Scientist: A protein surface that mixes polar, charged and oily side chains poses a chemical problem: a binder must cover the oily parts while replacing the hydrogen bonds that the polar ones make with water. Our target is an enamine/imine deaminase from Alphaproteobacteria, and the binder is a nanobody, numbered sequentially along its chain.

The target sequence is MSDITRIATGQRMSQAVVHGSTIYLAGQVGTPGTSVTEQTQEILDKVDSLLEQTGSDKTRILSATIWMASMDDFADMNAVWDAWVPEGHAPARATGESALATPKHLVEVIIIAAKA

The starting nanobody is QVQLVESGGGLVQAGGSLRLSCAASGSIESIAFMGWYRQAPGKQRELVAAIFRDGSTNYADSVKGRFTISRDNAKNTVYLQMNSLKPGDTAVYYCNLLDNKDDFLDTYWGQGTQVTVSS

In silico complex, binder last:
């Protein structure tokens, strides 16, 4: 039972939670007001950092859920994603439209991964 | 807003040493992570060394045993001692800070400092 580890825990949430061999990342957002390309790159950098902190990497991502403020940005987001995802290791991914925390947040990524 | 000020880069001969420092200032709530990344021309940025809130550290395999990260919590400053430098360590080194704002994890980057290792 003592196999739950929490990373960057605040009053309301943790940025990562590890239970057993499974890693749950909090939804990651970029800097509001920057382009969807910039926000996506920032998000994926944070995902890399959080996976490294929890003993994993992007080849071990199981599930990715992507919320877009507007699907008009889908192609621009995918360009960043496709450059980042490792060949042969694409996660189970779902993408859809949703209002985000503020109007200037354009993309949010929610990751579940396997520990190494 | 948070500012990161990097110093300590430069030109050094192979086998030499450099000490990088990165001082954070501004409206910091709760530092979750401070670390160093590097990027050589034409390559993706890679994590070099990290120190987490609990004091634990992580290093890229290519620098283990040669580089040491340390932190001065009173000054919100992180240091990277780089020993036994190799030409392959040539890159721009960026300081990175993740500040936990509870609802969001805010990311800050320094402007980068050039490290050049000549043979």
């Amino acid at each position: 039972m003592s196999d739950i580890t929490r990373i960057a825990t605040g009053q309301r949430m943790s940025q990562a939670v590890v239970h057993g061999s499974t890693i749950y990342l909090a939804g990651q957002v970029g800097t509001p007001g920057t382009s969807v390309t910039e926000q996506t790159q920032e998000i994926l950098d944070k995902v890399d950092s959080l996976l490294e902190q929890t003993g994993s990497d992007k080849t071990r991502i199981l599930s990715a859920t992507i919320w877009m403020a507007s699907m008009d940005d889908f192609a621009d987001m995918n360009a960043v994603w496709d450059a980042w995802v490792p060949e042969g290791h694409a996660p189970a991914r779902a993408t859809g439209e949703s209002a985000l925390a503020t109007p200037k947040h354009l993309v949010e990524v929610i990751i579940i991964a396997a520990k190494a | 807003q948070v500012q990161l000020v990097e110093s300590g880069g430069g030109l050094v001969q192979a086998g030499g040493s450099l000490r990088l420092s990165c001082a954070a200032s501004g409206s910091i709530e709760s530092i979750a992570f401070m670390g160093w990344y590097r990027q050589a021309p034409g390559k993706q940025r890679e994590l070099v060394a990290a120190i987490f809130r609990d004091g634990s550290t992580n290093y890229a395999d290519s620098v283990k045993g040669r580089f040491t990260i340390s932190r001065d919590n009173a000054k919100n400053t992180v240091y990277l001692q780089m020993n036994s430098l190799k030409p392959g360590d040539t890159a721009v080194y960026y300081c990175n800070l993740l500040d936990n704002k509870d609802d969001f994890l805010d990311t800050y980057w320094g402007q980068g400092t050039q490290v050049t290792v000549s043979s």

Colleague: Every structure and every effect on binding here is computed, not measured. The starting nanobody, our initial working design, has no reliable predicted placement on the target.

Scientist: What happens with serine in place of the binder's Arg53 in CDR2 and aspartate in place of Asn100 in CDR3?

Colleague: That is predicted to be deleterious. The binder becomes more negative, but neither version docks convincingly, so contacts cannot explain the result.

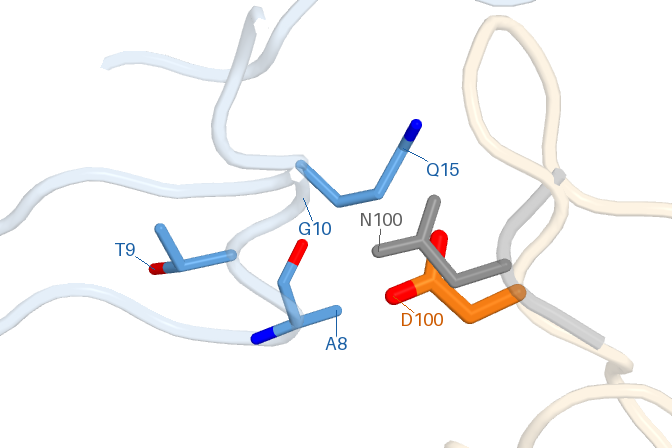
Aspartate in place of Asn100 is shown near target Ala8 and Gln15, with the old side chain gray, the new one orange and target residues blue. Throughout, dashed lines are the polar contacts of just the one model drawn; only those that persist from model to model count as bonds in the text.

Scientist: And tyrosine in place of both Asn58 in CDR2 and Leu98 in CDR3?

Colleague: The calculation disfavors it. Even with the added aromatic rings, the binder's placement stays uncertain.

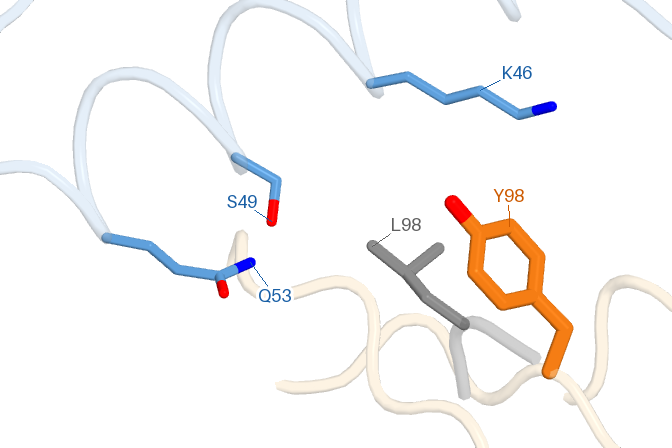
Tyrosine in place of Leu98 is shown with target Lys46, Ser49 and Gln53.

Scientist: How about leucine in place of Phe33 in CDR1 and glycine in place of Leu105 in CDR3?

Colleague: This is predicted to be neutral, and the working design stays. Both side chains shrink, but without a defined interface that says little about either position.

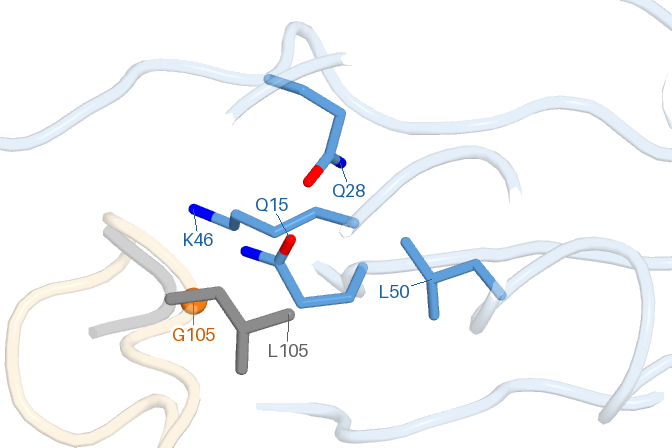
Glycine in place of Leu105 is shown with target Gln15, Lys46 and Leu50.

Scientist: Within CDR3, glutamate in place of Asp103 and tyrosine in place of Thr107?

Colleague: Predicted affinity is lower. The longer acid and the added ring leave the complex unresolved.

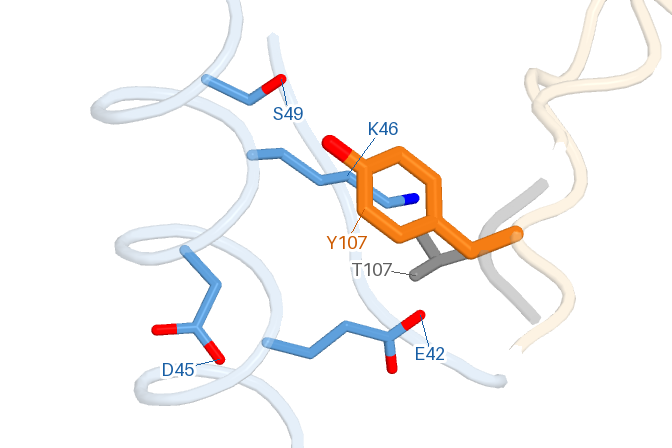
Tyrosine in place of Thr107 is shown with target Glu42, Asp45 and Lys46.

Scientist: Threonine in place of Asn100, with tryptophan in place of Asp103?

Colleague: The pair is computed to be unfavorable. CDR3 exchanges charge for bulk, with no trustworthy contacts to interpret.

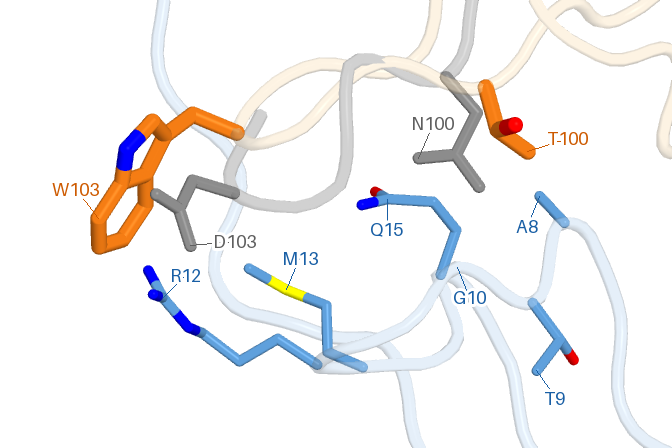
Threonine in place of Asn100 and tryptophan in place of Asp103 are shown with target Ala8, Arg12 and Gln15.

Scientist: What about asparagine in place of both Asp103 and Leu105?

Colleague: This mutant is predicted to bind more weakly. An acid and a hydrophobic side chain become amides, and the binding mode remains unclear.

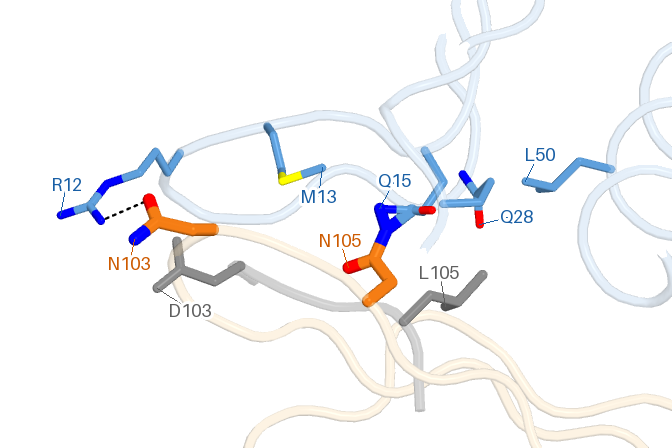
Asparagines in place of Asp103 and Leu105 are shown with target Arg12, Gln15 and Leu50.

Scientist: Serine in place of Asn58 and proline in place of Leu105?

Colleague: They are disfavored by the calculation. Proline restricts the backbone, but there is no dependable geometry to show whether that matters.

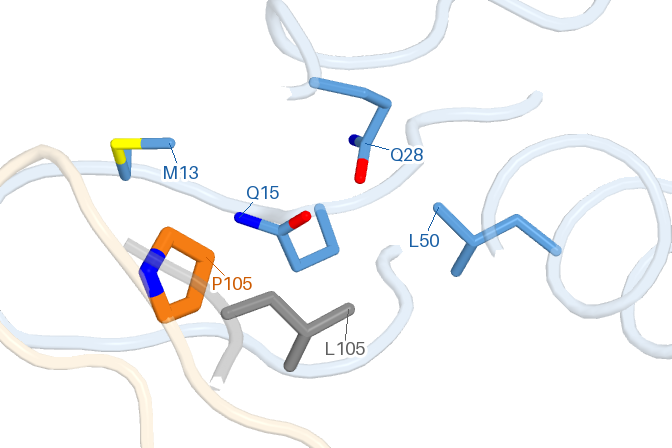
Proline in place of Leu105 is shown with target Met13, Gln15 and Leu50.

Scientist: Proline in place of Phe33, with aspartate in place of Asn100?

Colleague: That is predicted to be deleterious, and the docking remains uncertain. Both mutants carrying Asp100 fall behind, though each has another mutation.

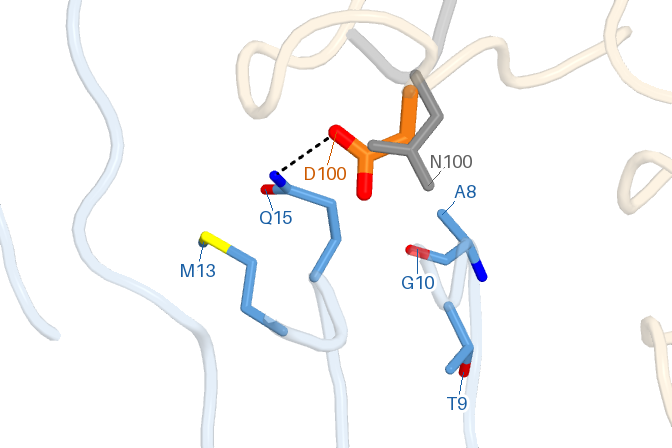
Aspartate in place of Asn100 is shown with target Ala8, Gly10 and Gln15.

Scientist: Tryptophan in place of Leu98 and leucine in place of Thr107?

Colleague: Predicted affinity is much higher, and this becomes the working design. A defined interface appears. The binder's Trp98 lies against Lys46, Ser49 and Leu50 on a target helix and hydrogen-bonds to Gln53, while its Leu107 also rests on Lys46.

Tryptophan plausibly suits this spot because it combines a broad nonpolar face with a hydrogen-bond donor, and leucine can cover the hydrocarbon stretch of a lysine. Tyrosine brought no predicted gain at either position, although it came with other mutations. The credit here belongs to the pair.

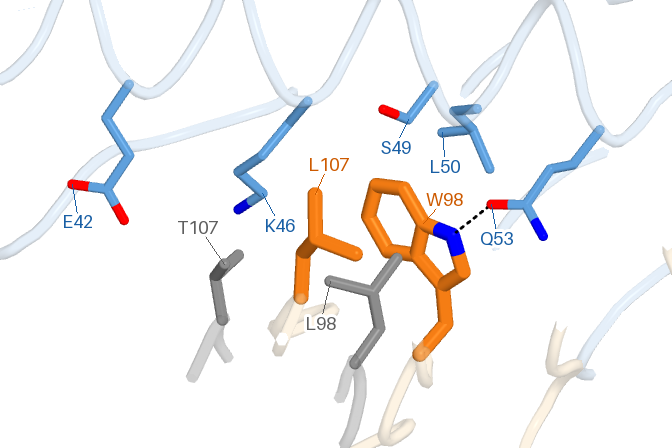
Tryptophan in place of Leu98 and leucine in place of Thr107 are shown with target Lys46, Ser49, Leu50 and Gln53.

Scientist: On that background, arginine in place of Ser30 in CDR1 and aspartate in place of Ser56 in CDR2?

Colleague: The calculation strongly disfavors them. Neither serine has a persistent contact with the target, yet the mutant loses its defined placement. The contacts do not explain why.

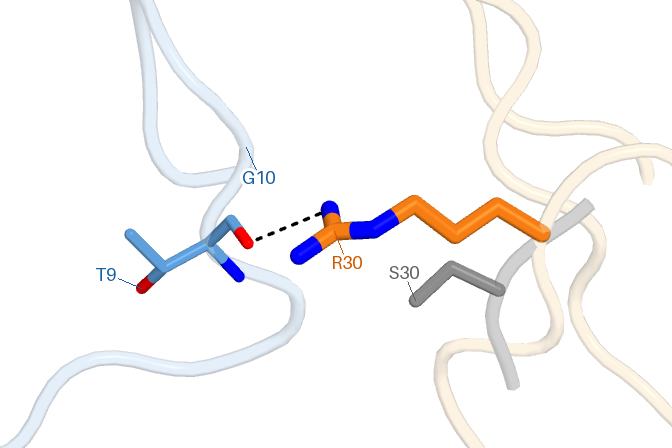
Arginine in place of Ser30 is shown with target Thr9 and Gly10.

Scientist: Serine in place of Arg53, with aspartate in place of Lys101 in CDR3?

Colleague: Weaker binding is predicted. Neither position touches the target consistently, before or after, but other contacts shift. The binder's Asp102 gives up its backbone hydrogen bond to target Gln15, instead meeting Gly10 and bonding to the backbone of Gln11 and Arg12. Binder residues Tyr37 and Asn100 also lose their packing against target Ser49 and Ala8, respectively. The charge changes may rearrange CDR3 indirectly, and the new bonds apparently do not compensate.

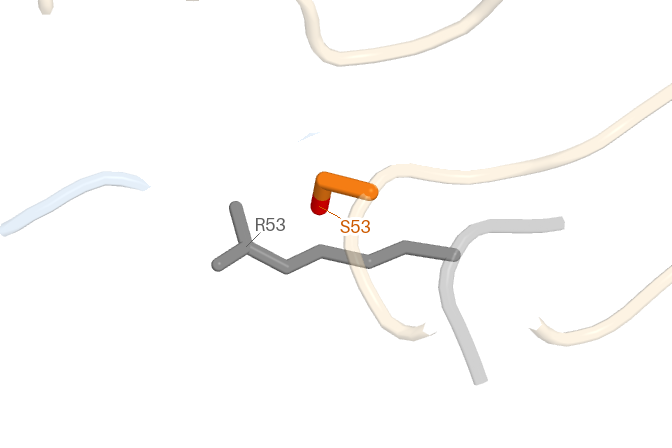
Serine in place of Arg53 is shown, with no target residue close enough to be drawn.

Scientist: Methionine in place of Phe33 and asparagine in place of Ala50 in CDR2?

Colleague: This mutant is predicted to bind much more tightly, so both mutations enter the working design. The binder's Phe33 contacts target Ile7, Leu50 and Gln53, whereas Met33 keeps only Gln53. Ala50 merely rests against Gln53, but Asn50 adds hydrogen bonds to its side chain and backbone.

An amide can both donate and accept hydrogen bonds, making it a natural partner for glutamine. That may outweigh the lost hydrophobic contacts, and flexible methionine may make room, but their contributions are not separated.

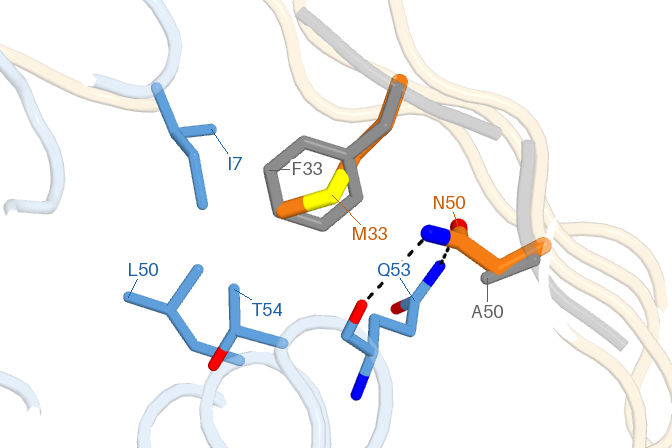
Methionine in place of Phe33 and asparagine in place of Ala50 are shown with target Ile7, Leu50, Gln53 and Thr54.

Scientist: Valine in place of Ala32 in CDR1 and tyrosine in place of Leu105?

Colleague: That is computed to be highly unfavorable. In the working design, Ala32 touches target Ala8, while Leu105 nestles against target Gln15 and Leu50 and bonds through its backbone to Lys46. The mutant no longer docks reliably. Both replacements are larger, so crowding at either spot is plausible.

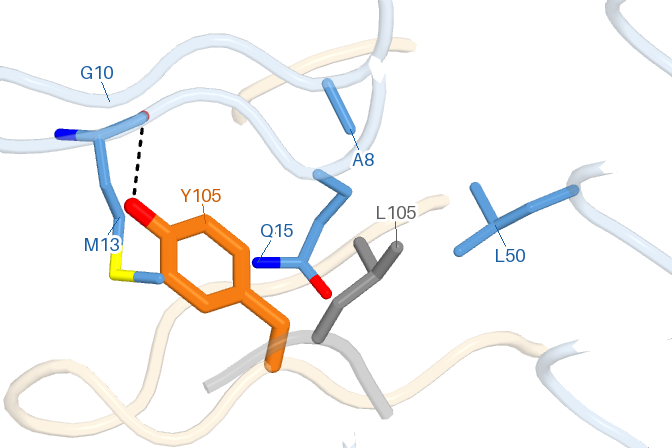
Tyrosine in place of Leu105 is shown with target Met13, Gln15 and Leu50.

Scientist: Alanine in place of both Asn50 and Phe52 in CDR2?

Colleague: Predicted affinity falls. Ala50 still touches target Gln53 but cannot supply asparagine's hydrogen bonds. Ala52 loses the contacts that the phenyl ring makes with target Ile7 and Thr54, and the binder's Ala32 loses Ala8. Polar and nonpolar contacts go together, so this does not isolate the value of Asn50.

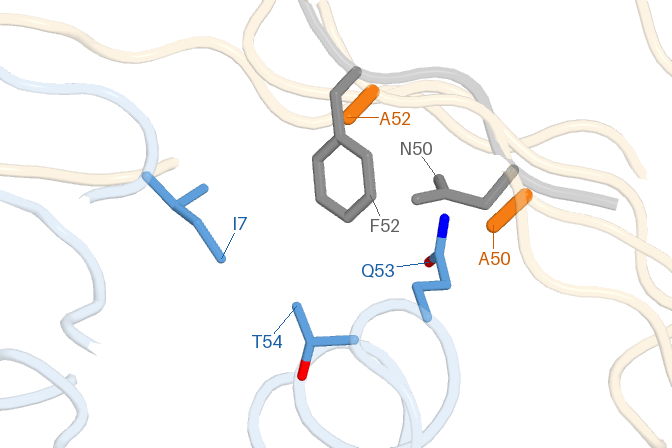
Alanines in place of Asn50 and Phe52 are shown with target Ile7, Gln53 and Thr54.

Scientist: Leucine in place of Phe52 and threonine in place of Leu105?

Colleague: Much weaker binding is predicted, and the placement becomes uncertain. Leucine may not match the flat ring's fit against target Ile7 and Thr54, and short, polar threonine may cover target Leu50 poorly.

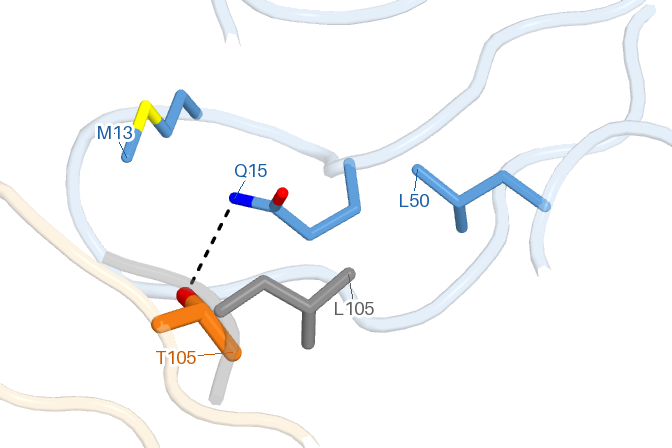
Threonine in place of Leu105 is shown with target Met13, Gln15 and Leu50.

Scientist: Phenylalanine in place of Gly35 in CDR1 and valine in place of Leu105?

Colleague: The pair is predicted to be strongly deleterious, with no dependable complex remaining. The binder's Gly35 only grazes target Gln53, so a ring there might crowd that glutamine. Valine may lack leucine's reach toward Gln15 and Leu50. Leucine's shape seems to matter once an interface exists, though every replacement comes with another mutation.

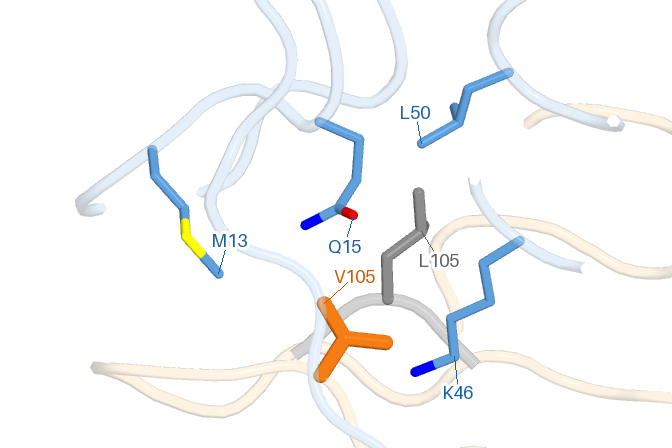
Valine in place of Leu105 is shown with target Gln15, Lys46 and Leu50.

Scientist: Proline in place of Asn100 and glutamate in place of Leu107?

Colleague: Predicted affinity is far lower, and the defined interface disappears. The binder's Asn100 hydrogen-bonds to target Gln15 and the backbone of Ala8, and proline has no donor to offer. Glutamate might seem a match for target Lys46, but it sacrifices leucine's nonpolar surface. Either change could be responsible.

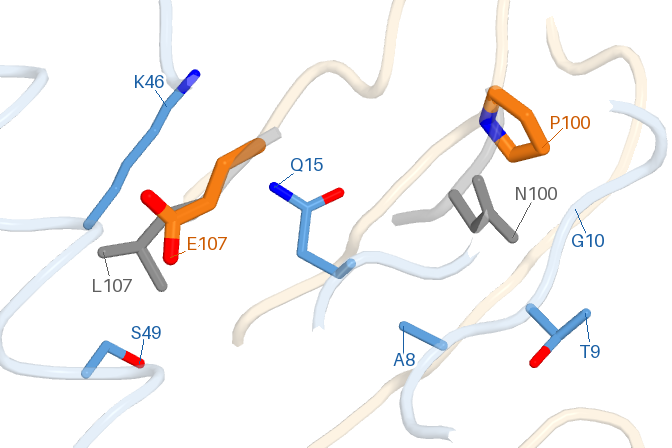
Proline in place of Asn100 and glutamate in place of Leu107 are shown with target Ala8, Gln15 and Lys46.

Scientist: Which design comes out best overall?

Colleague: The one carrying Met33, Asn50, Trp98 and Leu107. It is predicted to bind far more tightly than the start, with a confidently modelled interface.

Its sequence is QVQLVESGGGLVQAGGSLRLSCAASGSIESIAMMGWYRQAPGKQRELVANIFRDGSTNYADSVKGRFTISRDNAKNTVYLQMNSLKPGDTAVYYCNLWDNKDDFLDLYWGQGTQVTVSS

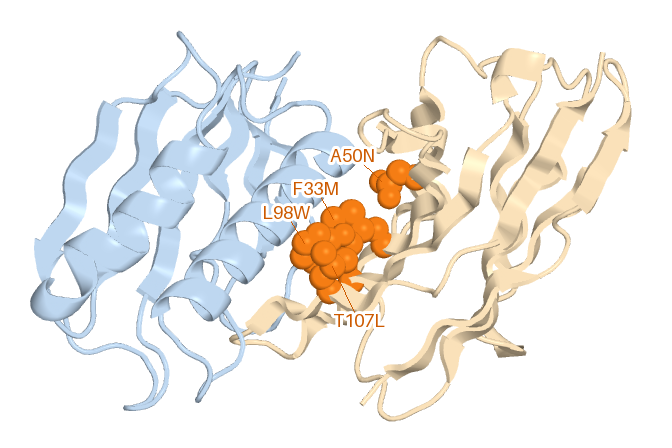
The final complex is shown with the target pale blue, the binder pale orange and the side chains that differ from the start as orange spheres.

Scientist: So what does this target want from a binder?

Colleague: The predictions favor covering the target helix from Lys46 to Thr54 while supplying hydrogen-bond partners for Gln53. On the binder, that means a broad aromatic donor at 98, leucines at 105 and 107, and an amide at 50 alongside Met33 and Asn96. Framework Tyr37 adds hydrogen bonds to target Glu52 and the Ser49 backbone, and Leu47 lies against Glu52 and Gln53.

Around the helix, they favor a ring at binder position 52 against target Ile7, a small residue at 32 against Ala8, and an amide at 100 for Gln15. The binder's Asp103 forms a salt bridge with target Arg12, and its Phe104 contacts target Val29, Ala101 and His105.

With the caution that all mutations come in pairs, the predictions argue against adding bulk at 32 or 35, trimming Phe52, reshaping Leu105, putting proline at 100 or an acid at 107, and assuming that charges can be changed freely at positions that do not touch the target.